The target is a TNase-like domain-containing protein, or possibly one domain of it: MTLNNKLYIFKARVLRVIDGDTLEMRIDLGFHTHTVRKVRLLGVDTPERGQVNYNEAKAFTTGTVLGKDVYVQTYQADAFGRYLADVWYQEGDNEFRLSHELSNRGLVKQGSKWNEEDE

The starting design is an 83-residue minibinder: SRERIRRAIEELAREVRGDRRAVEVLRRFARGGRFDAELAIEAQELLQERGLSRAYEIFRFLVREMLANPEFARLFREVWEEQ

The predicted pose of the binder on its target:
């Protein structure tokens, strides 16, 4: 693992779950400095409002991280100030990536998690 | 297991008994006997907002179990009605 793969990892507190793949969190930047940002989970596409499992994905994410301390690794922001991110949470002695747990439970849009075999 | 789920529901009922809003949202959640994800979200948010920490931890566990095994929603209603 290179140093570049460890950049932009912060402790954060999840303040609000907007939908299954979109969170609002208070991010600890160090030096007693915090920012409140929306993040969108990288590598998953949970259902949108009105689609199958929209509420189920949101219920899972809410019950998993709402009000909890997590680790967030941020990438680029979109035009609306949401950051693409990976989110990691702990349960007991284990660490989990939220995007993987959503995918493993099938709480994603049909077809959007599938990769083409021509890679 | 089914026994662990039953005990969790019984403990949840005890943890929320002193909070009328929490009891009401969980009663609505239980009534259908099937997993209502919108009510699950509402209940999770309410328990967190009201600082019912033990109830929140129990209910979030139950929600994840019911997402994996929908038959537990019927068990939730059955046990809740006994309380």
């Amino acid at each position: 693992m290179t140093l570049n793969n460890k950049l932009y990892i912060f402790k954060a507190r999840v303040l609000r779950v907007i939908d299954g793949d979109t969170l609002e969190m208070r991010i600890d930047l160090g030096f007693h400095t915090h920012t409140v940002r929306k993040v969108r989970l990288l590598g998953v596409d949970t259902p949108e409002r009105g689609q199958v499992n929209y509420n189920e994905a949101k219920a899972f994410t809410t019950g998993t991280v709402l009000g909890k301390d997590v680790y967030v690794q941020t990438y680029q922001a979109d035009a609306f100030g949401r950051y693409l991110a990976d989110v990691w949470y702990q349960e007991g002695d284990n660490e989990f990536r939220l995007s993987h747990e959503l995918s493993n439970r099938g709480l994603v849009k049909q077809g959007s998690k599938w990769n083409e075999e021509d890679e | 297991s089914r026994e662990r789920i039953r005990r969790a529901i019984e403990e949840l009922a005890r943890e929320v008994r002193g909070d009328r809003r929490a009891v009401e949202v969980l009663r609505r959640f239980a009534r259908g006997g099937r997993f209502d994800a919108e009510l699950a979200i509402e209940a999770q948010e309410l328990l967190q907002e009201r600082g019912l920490s033990r109830a929140y931890e129990i209910f979030r566990f139950l929600v994840r179990e019911m997402l994996a095994n929908p038959e537990f929603a019927r068990l939730f209603r059955e046990v809740w009605e006994e309380q």

The site centres on a target helix bearing Asn55, Glu56, Lys58, Ala59, Phe60, Thr62, Gly63 and Thr64, bordered by Leu66 in a loop and Lys68 and Glu91 on strands. The binder meets it with helix 3, which includes Ile41, Gln44 and Gln48, and helix 4, which includes Tyr56, Arg60, Arg64 and Leu67.

Nothing here is measured in a lab: the structures are predicted, and each effect is judged from the computed interface. Every replacement is in the binder, and each mutant is compared with its parent, the best design so far.

## Mutant 1

What happens when Ala37→Gly and Gln48→His are made together in helix 3?

Result: The pair is predicted to improve binding and is carried forward. Ala37 rests against target Asn55 and Glu56, whereas glycine only grazes Asn55 and Ala59. His48 keeps glutamine's contact with target Leu66. Binder Glu38 loses its hydrogen bond to target Asn55, while binder Phe35 settles against target Glu56 and Ala59. Removing a methyl group may let that ring approach, but neither replacement can be credited alone.

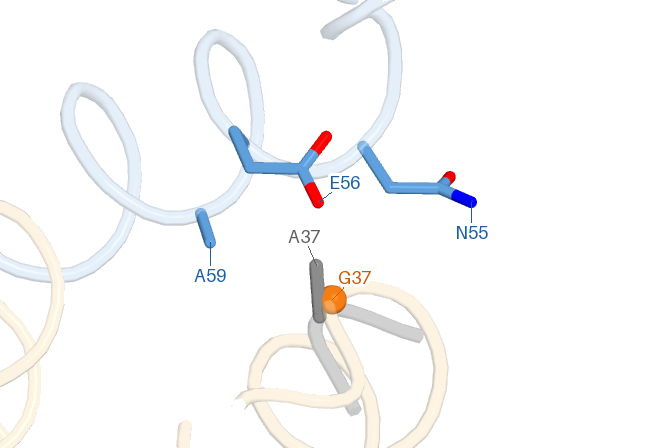
Ala37→Gly, with the old side chain in gray, the new residue in orange and target Asn55, Glu56 and Ala59 in blue. Dashes in these pictures mark polar contacts in a single prediction; only those that persist from model to model count as bonds in the text.

## Mutant 2

How does helix 4 respond to Arg60→Tyr with Leu67→Asn?

Result: Binding is predicted to be severely impaired. In the parent, Arg60 hydrogen-bonds to the target backbone at Gly63 and Thr64 and forms a salt bridge with Glu91, while Leu67 lies against target Glu56 and Phe60. The mutant cannot be placed reliably, so its contacts are unknown, and either replacement could be responsible.

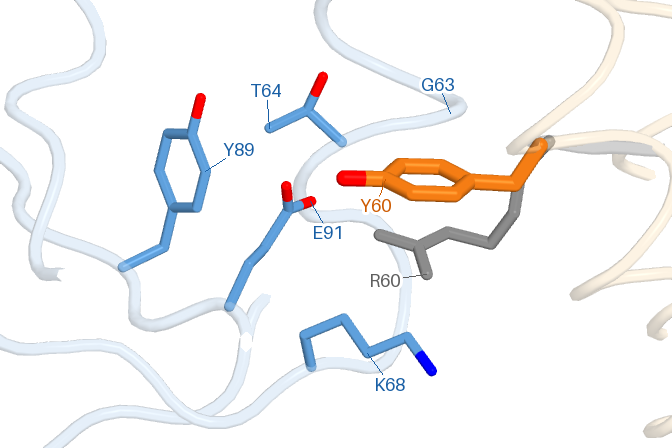
Arg60→Tyr, laid onto the parent's pose, with target Gly63, Thr64, Lys68 and Glu91.

## Mutant 3

What about Arg60→Gln on its own?

Result: This is predicted to impair binding greatly. Glutamine keeps the hydrogen bond to target Gly63 but loses the contacts with Thr64, Lys68 and Glu91. Arginine's reach and positive charge probably let it span target groups that a shorter, neutral amide cannot.

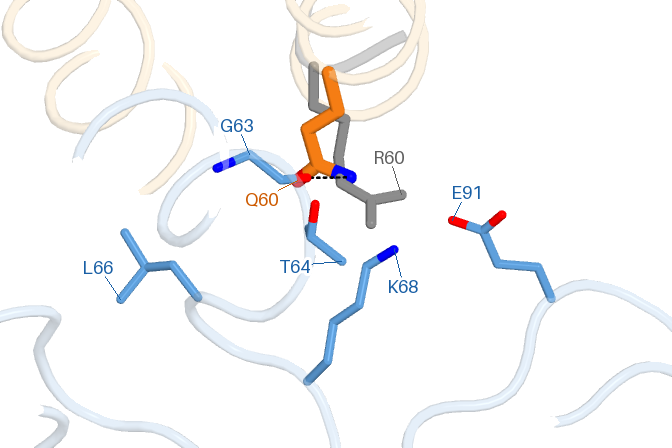
Arg60→Gln beside target Gly63, Thr64, Lys68 and Glu91.

## Mutant 4

One turn along helix 4, what does Arg64→Gln do?

Result: A large impairment of binding is predicted. Glutamine still touches target Phe60, but trades the salt bridge with target Glu91 for hydrogen bonds to Glu91 and Thr64. Binder Gln44 also loses its bond to target Gly63, and binder Val63 its packing against target Ala59. The new hydrogen bonds apparently do not make up for what is lost.

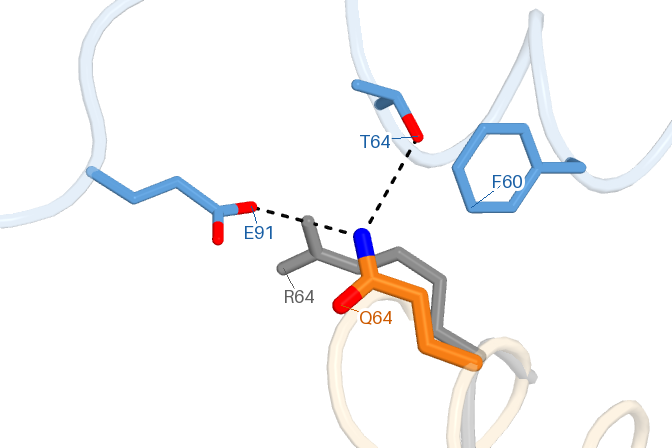
Arg64→Gln with target Phe60, Thr64 and Glu91.

## Mutant 5

How does Gln44→Arg fare in helix 3?

Result: It is predicted to impair binding sharply. Gln44 lies against target Thr62 and hydrogen-bonds to the backbone of Ala59 and Gly63. No dependable arrangement emerges with arginine, perhaps because a long, charged side chain is hard to fit so close to the target helix.

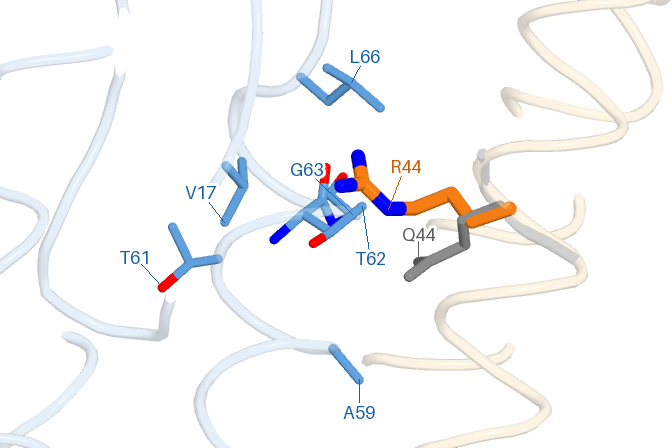
Gln44→Arg, overlaid on the parent's pose, near target Ala59, Thr62, Gly63 and Leu66.

## Mutant 6

What follows from Val63→Asp in helix 4?

Result: Predicted binding is heavily impaired. Val63 sits against the methyl group of target Ala59, and with aspartate the binder's placement becomes uncertain. A likely cost is stripping water from a carboxylate without giving it a polar partner.

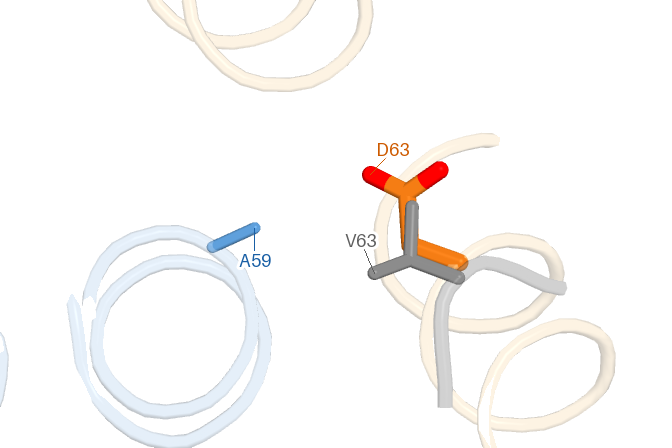
Val63→Asp opposite target Ala59.

## Mutant 7

And what of Val63→Leu?

Result: Leucine, too, is predicted to impair binding greatly. Valine's fit against target Ala59 gives way to a complex too uncertain to read. Being hydrophobic is evidently not enough, and valine's compact, beta-branched shape may matter.

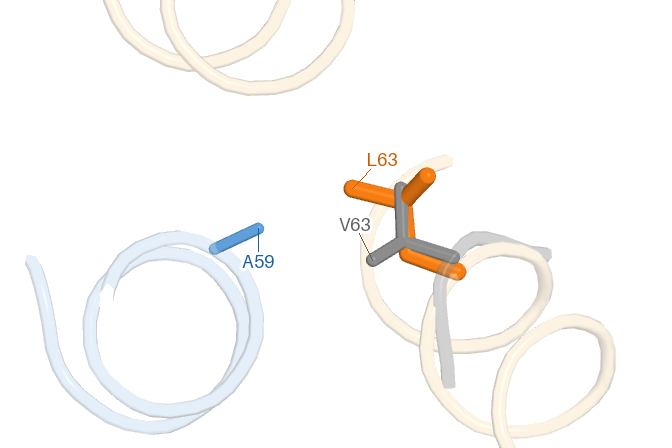
Val63→Leu opposite target Ala59.

## Mutant 8

What does the charge reversal Arg74→Glu do in helix 5?

Result: It is predicted to improve binding, and this mutant becomes the parent. Neither residue makes a lasting contact with the target, so the contacts do not explain the gain.

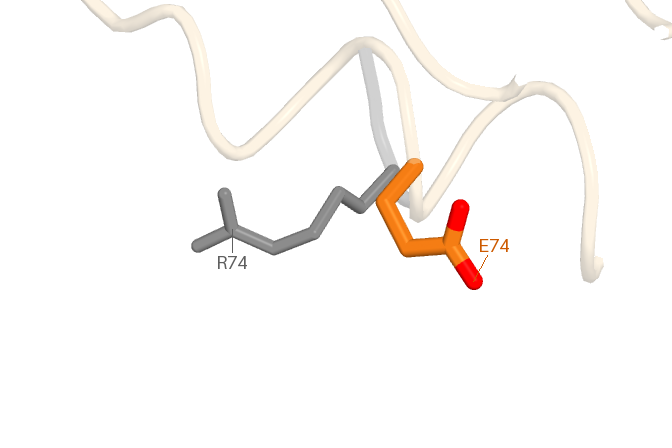
Arg74→Glu, with no target residue near enough to draw.

## Mutant 9

Back in helix 3, what comes of His48→Arg?

Result: The prediction is for much impaired binding. Histidine, like glutamine before it, leans on target Leu66, while the arginine mutant has no trustworthy placement. This nonpolar spot may suit a moderately sized, largely neutral side chain better than a long, charged one.

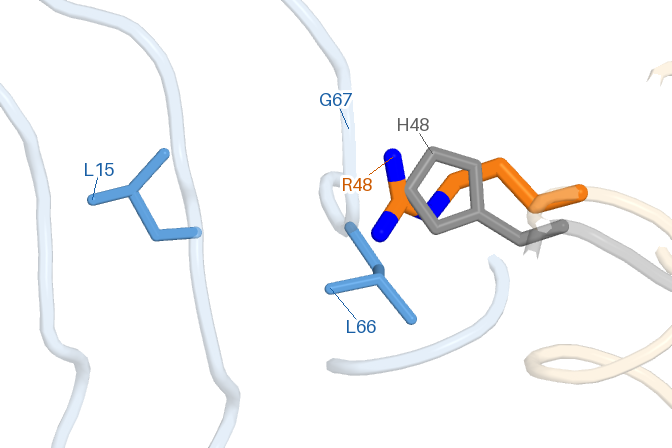
His48→Arg near target Leu15, Leu66 and Gly67.

## Mutant 10

What is the effect of Trp80→Phe in helix 5?

Result: Predicted binding is essentially unchanged, and the parent keeps Trp80. Neither ring steadily touches the target, which is consistent with that outcome.

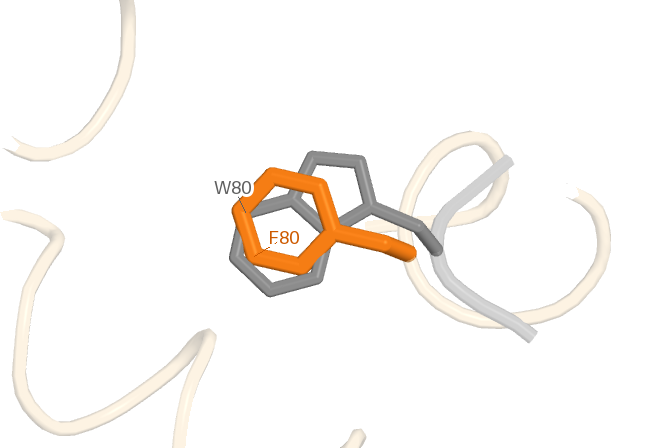
Trp80→Phe, with no target residue within drawing range.

## Mutant 11

How does Ile41→Asp play out in helix 3?

Result: It is predicted to impair binding severely. Ile41 nestles among target Asn55, Lys58 and Ala59, and the mutant cannot be positioned with confidence. Although the lysine might seem to invite an acid, this patch probably favors nonpolar packing.

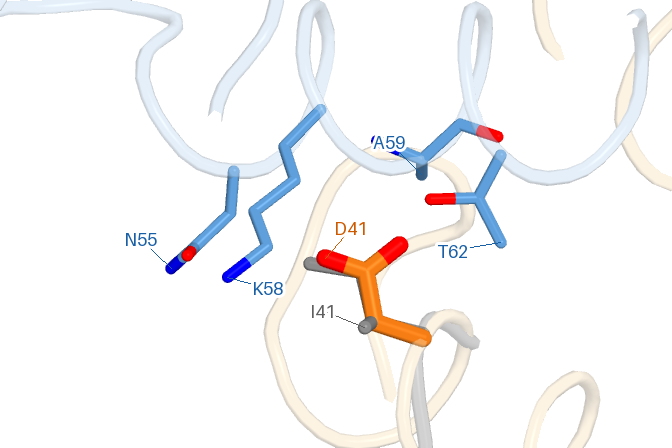
Ile41→Asp, laid onto the parent's pose, with target Asn55, Lys58, Ala59 and Thr62.

## Mutant 12

What happens with Gln44→Met?

Result: Methionine is predicted to improve binding and joins the parent. It gives up glutamine's two hydrogen bonds to the target backbone and lies across Ala59, Thr62 and Gly63. Binder Arg64 gains packing and a hydrogen bond with target Thr64, and binder Leu67 reaches target Ala59. Alanine and glycine leave a shallow surface on the target helix, which a flexible, nonpolar chain plausibly covers well.

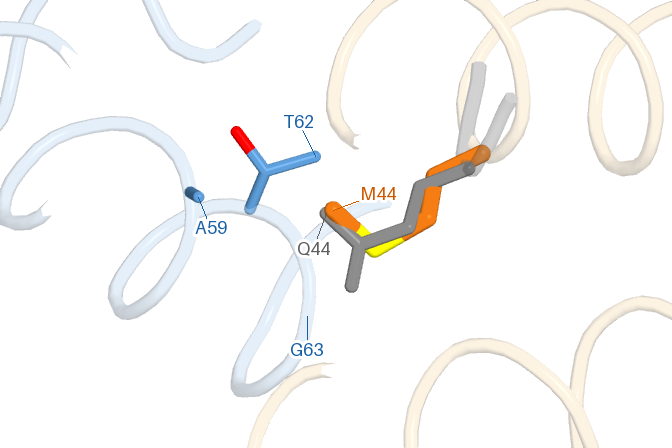
Gln44→Met against target Ala59, Thr62 and Gly63.

## Mutant 13

With Met44 in place, what does Arg64→Leu do?

Result: Binding is predicted to stay about level, so Arg64 remains. Leucine loses the hydrogen bond to target Thr64 and the salt bridge with Glu91, but rests on target Phe60 and Gly63 and removes a positive charge from beside target Arg105. These effects may cancel. In this parent, the salt bridge appears dispensable.

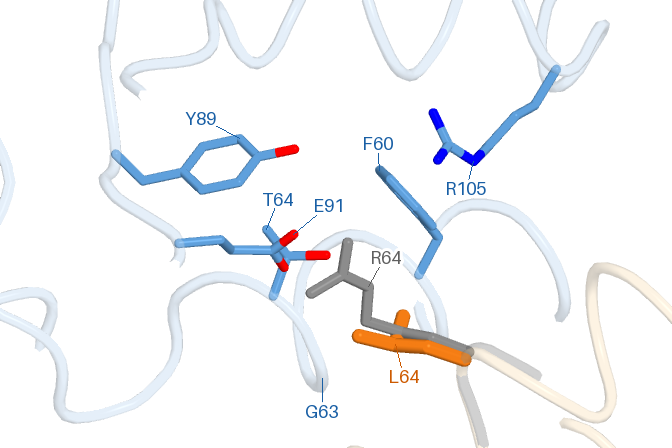
Arg64→Leu among target Phe60, Gly63, Thr64, Glu91 and Arg105.

## Mutant 14

How do Tyr56→Leu and Val63→Phe fare together?

Result: They are predicted to impair binding strongly. Tyr56 hydrogen-bonds to the backbone of target Leu66, a residue the new leucine merely brushes. Phe63 meets target Ala59, Phe60 and Gly63, where this parent's valine only skims Ala59. Meanwhile, binder Glu57 loses its salt bridge with target Lys68, and binder Phe35 leaves target Ala59. The bulky ring may disturb the wider fit, though this pair alone cannot separate the two effects.

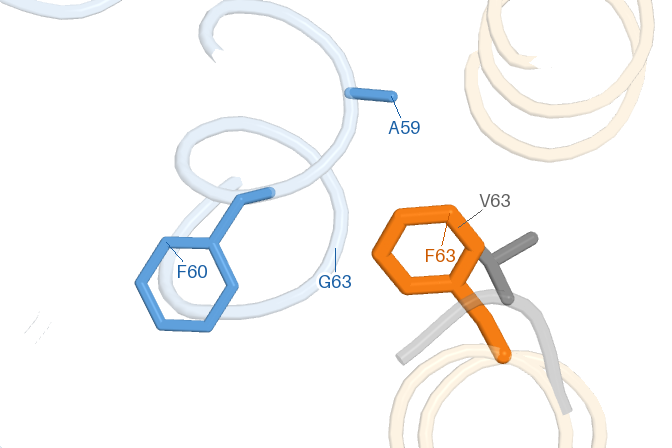
Val63→Phe with target Ala59, Phe60 and Gly63.

## Mutant 15

What about Glu38→Leu with Met44→Ile in helix 3?

Result: The combination is predicted to impair binding. Binder position 38 hardly reaches target Asn55 either way. Ile44 keeps target Thr62 and Gly63 but misses Ala59, and binder Arg64 lets go of target Thr64. Branched isoleucine may cover the surface less well than methionine, although Leu38 could also contribute.

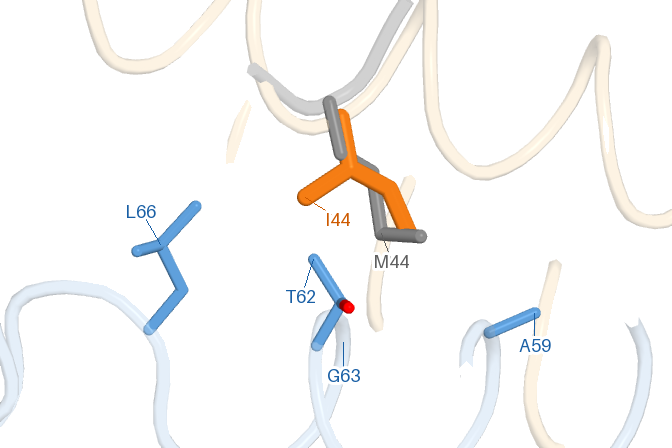
Met44→Ile beside target Ala59, Thr62, Gly63 and Leu66.

## Mutant 16

How does Arg64→Gln behave now that the parent carries Met44 and Glu74?

Result: Impaired binding is again predicted, by a smaller margin than before. Glutamine touches target Phe60 and hydrogen-bonds to its backbone and to Thr64, but loses the packing against Gly63 and Thr64 and the salt bridge with Glu91. Since leucine is tolerated without that bridge, the shortfall may lie in nonpolar surface, which both leucine and arginine's long stem supply.

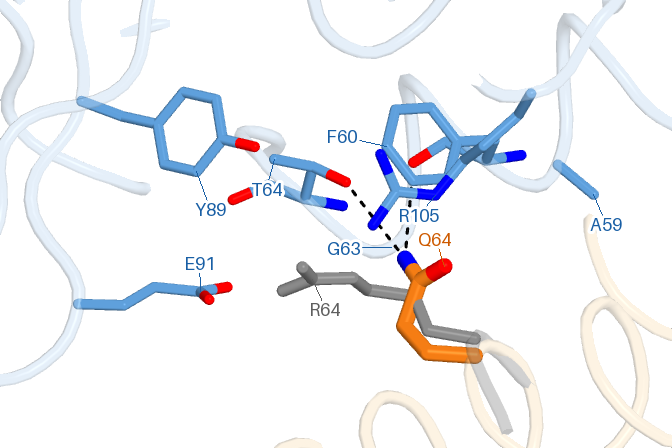
Arg64→Gln among target Phe60, Gly63, Thr64, Glu91 and Arg105.

## Mutant 17

What does Val63→Tyr do as a single replacement?

Result: Tyrosine is predicted to impair binding greatly. It contacts target Ala59 more fully than valine does, yet binder Phe35 loses that same residue and binder Arg64 loses target Thr64. A large side chain here seems to gain contact at its neighbors' expense.

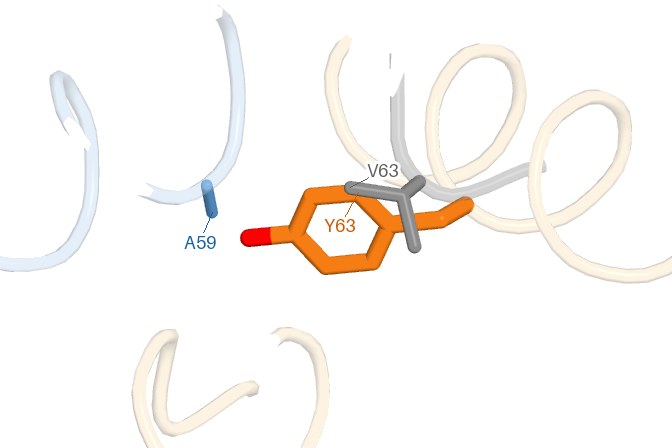
Val63→Tyr opposite target Ala59.

## Mutant 18

And Tyr56→Leu by itself?

Result: Little change in binding is predicted, and the parent retains Tyr56. The hydrogen bond to the backbone of target Leu66 disappears and leucine finds no steady partner, but binder Arg60 picks up a bond to that backbone, perhaps compensating. This points to Val63→Phe, alone or through the pairing, as the cause of the loss in mutant 14.

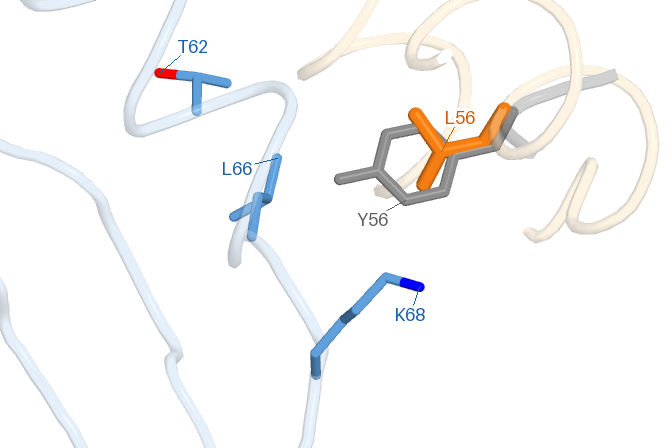
Tyr56→Leu near target Thr62, Leu66 and Lys68.

## Mutant 19

What comes of exchanging isomers, Ile41→Leu?

Result: Binding is predicted to be greatly impaired. Leucine keeps isoleucine's contacts with target Lys58 and Ala59 and adds Asn55 and Thr62, while binder Phe35 slips off target Ala59. The contacts do not readily explain so large a drop, though the position of the side chain's branch may matter for the fit.

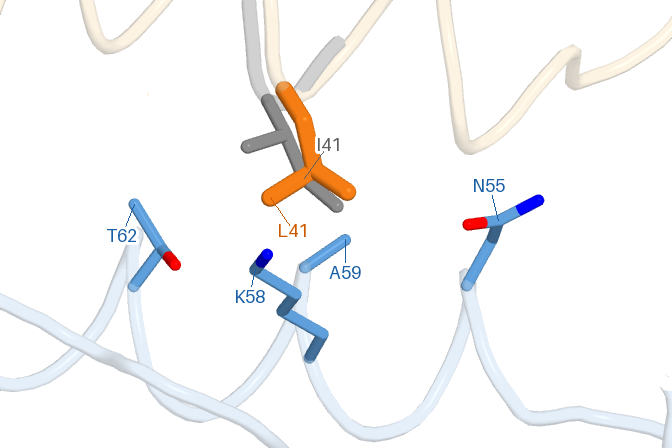
Ile41→Leu with target Asn55, Lys58, Ala59 and Thr62.

## The design and its lessons

The best design is mutant 12, which carries Ala37→Gly, Gln44→Met, Gln48→His and Arg74→Glu and is predicted to bind far better than the start: SRERIRRAIEELAREVRGDRRAVEVLRRFARGGRFDGELAIEAMELLHERGLSRAYEIFRFLVREMLANPEFAELFREVWEEQ

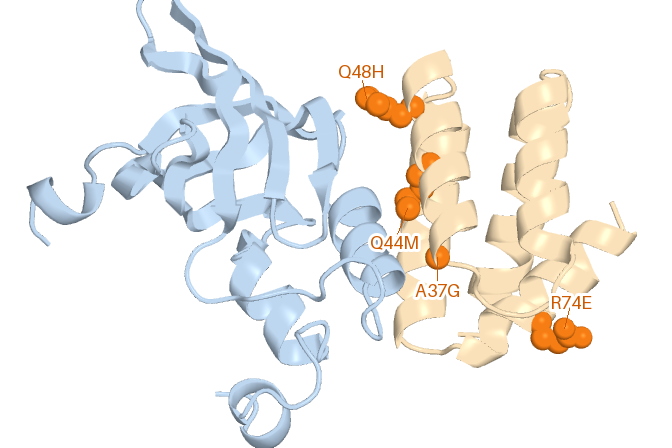
The final complex, with the target in pale blue, the binder in pale orange and the side chains that differ from the start as orange spheres.

The predictions favor a binder that covers the target helix around Ala59 and Gly63 with closely fitting nonpolar side chains: beta-branched Ile41, flexible Met44 and compact Val63, flanked by Phe35 and Leu67. Toward the edge of the site, they favor a long, positive Arg60 that bonds to the target backbone, and a moderately sized residue such as His48 against target Leu66. Binder position 64 accepts arginine or leucine, and position 56 tyrosine or leucine, while binder Glu57 pairs with target Lys68.

They disfavor aspartate at binder positions 41 and 63, arginine at 44 and 48, glutamine at 60 and 64, leucine at 41, and every larger residue tried at 63. On this surface, side-chain shape appears to count for more than simply touching additional target residues.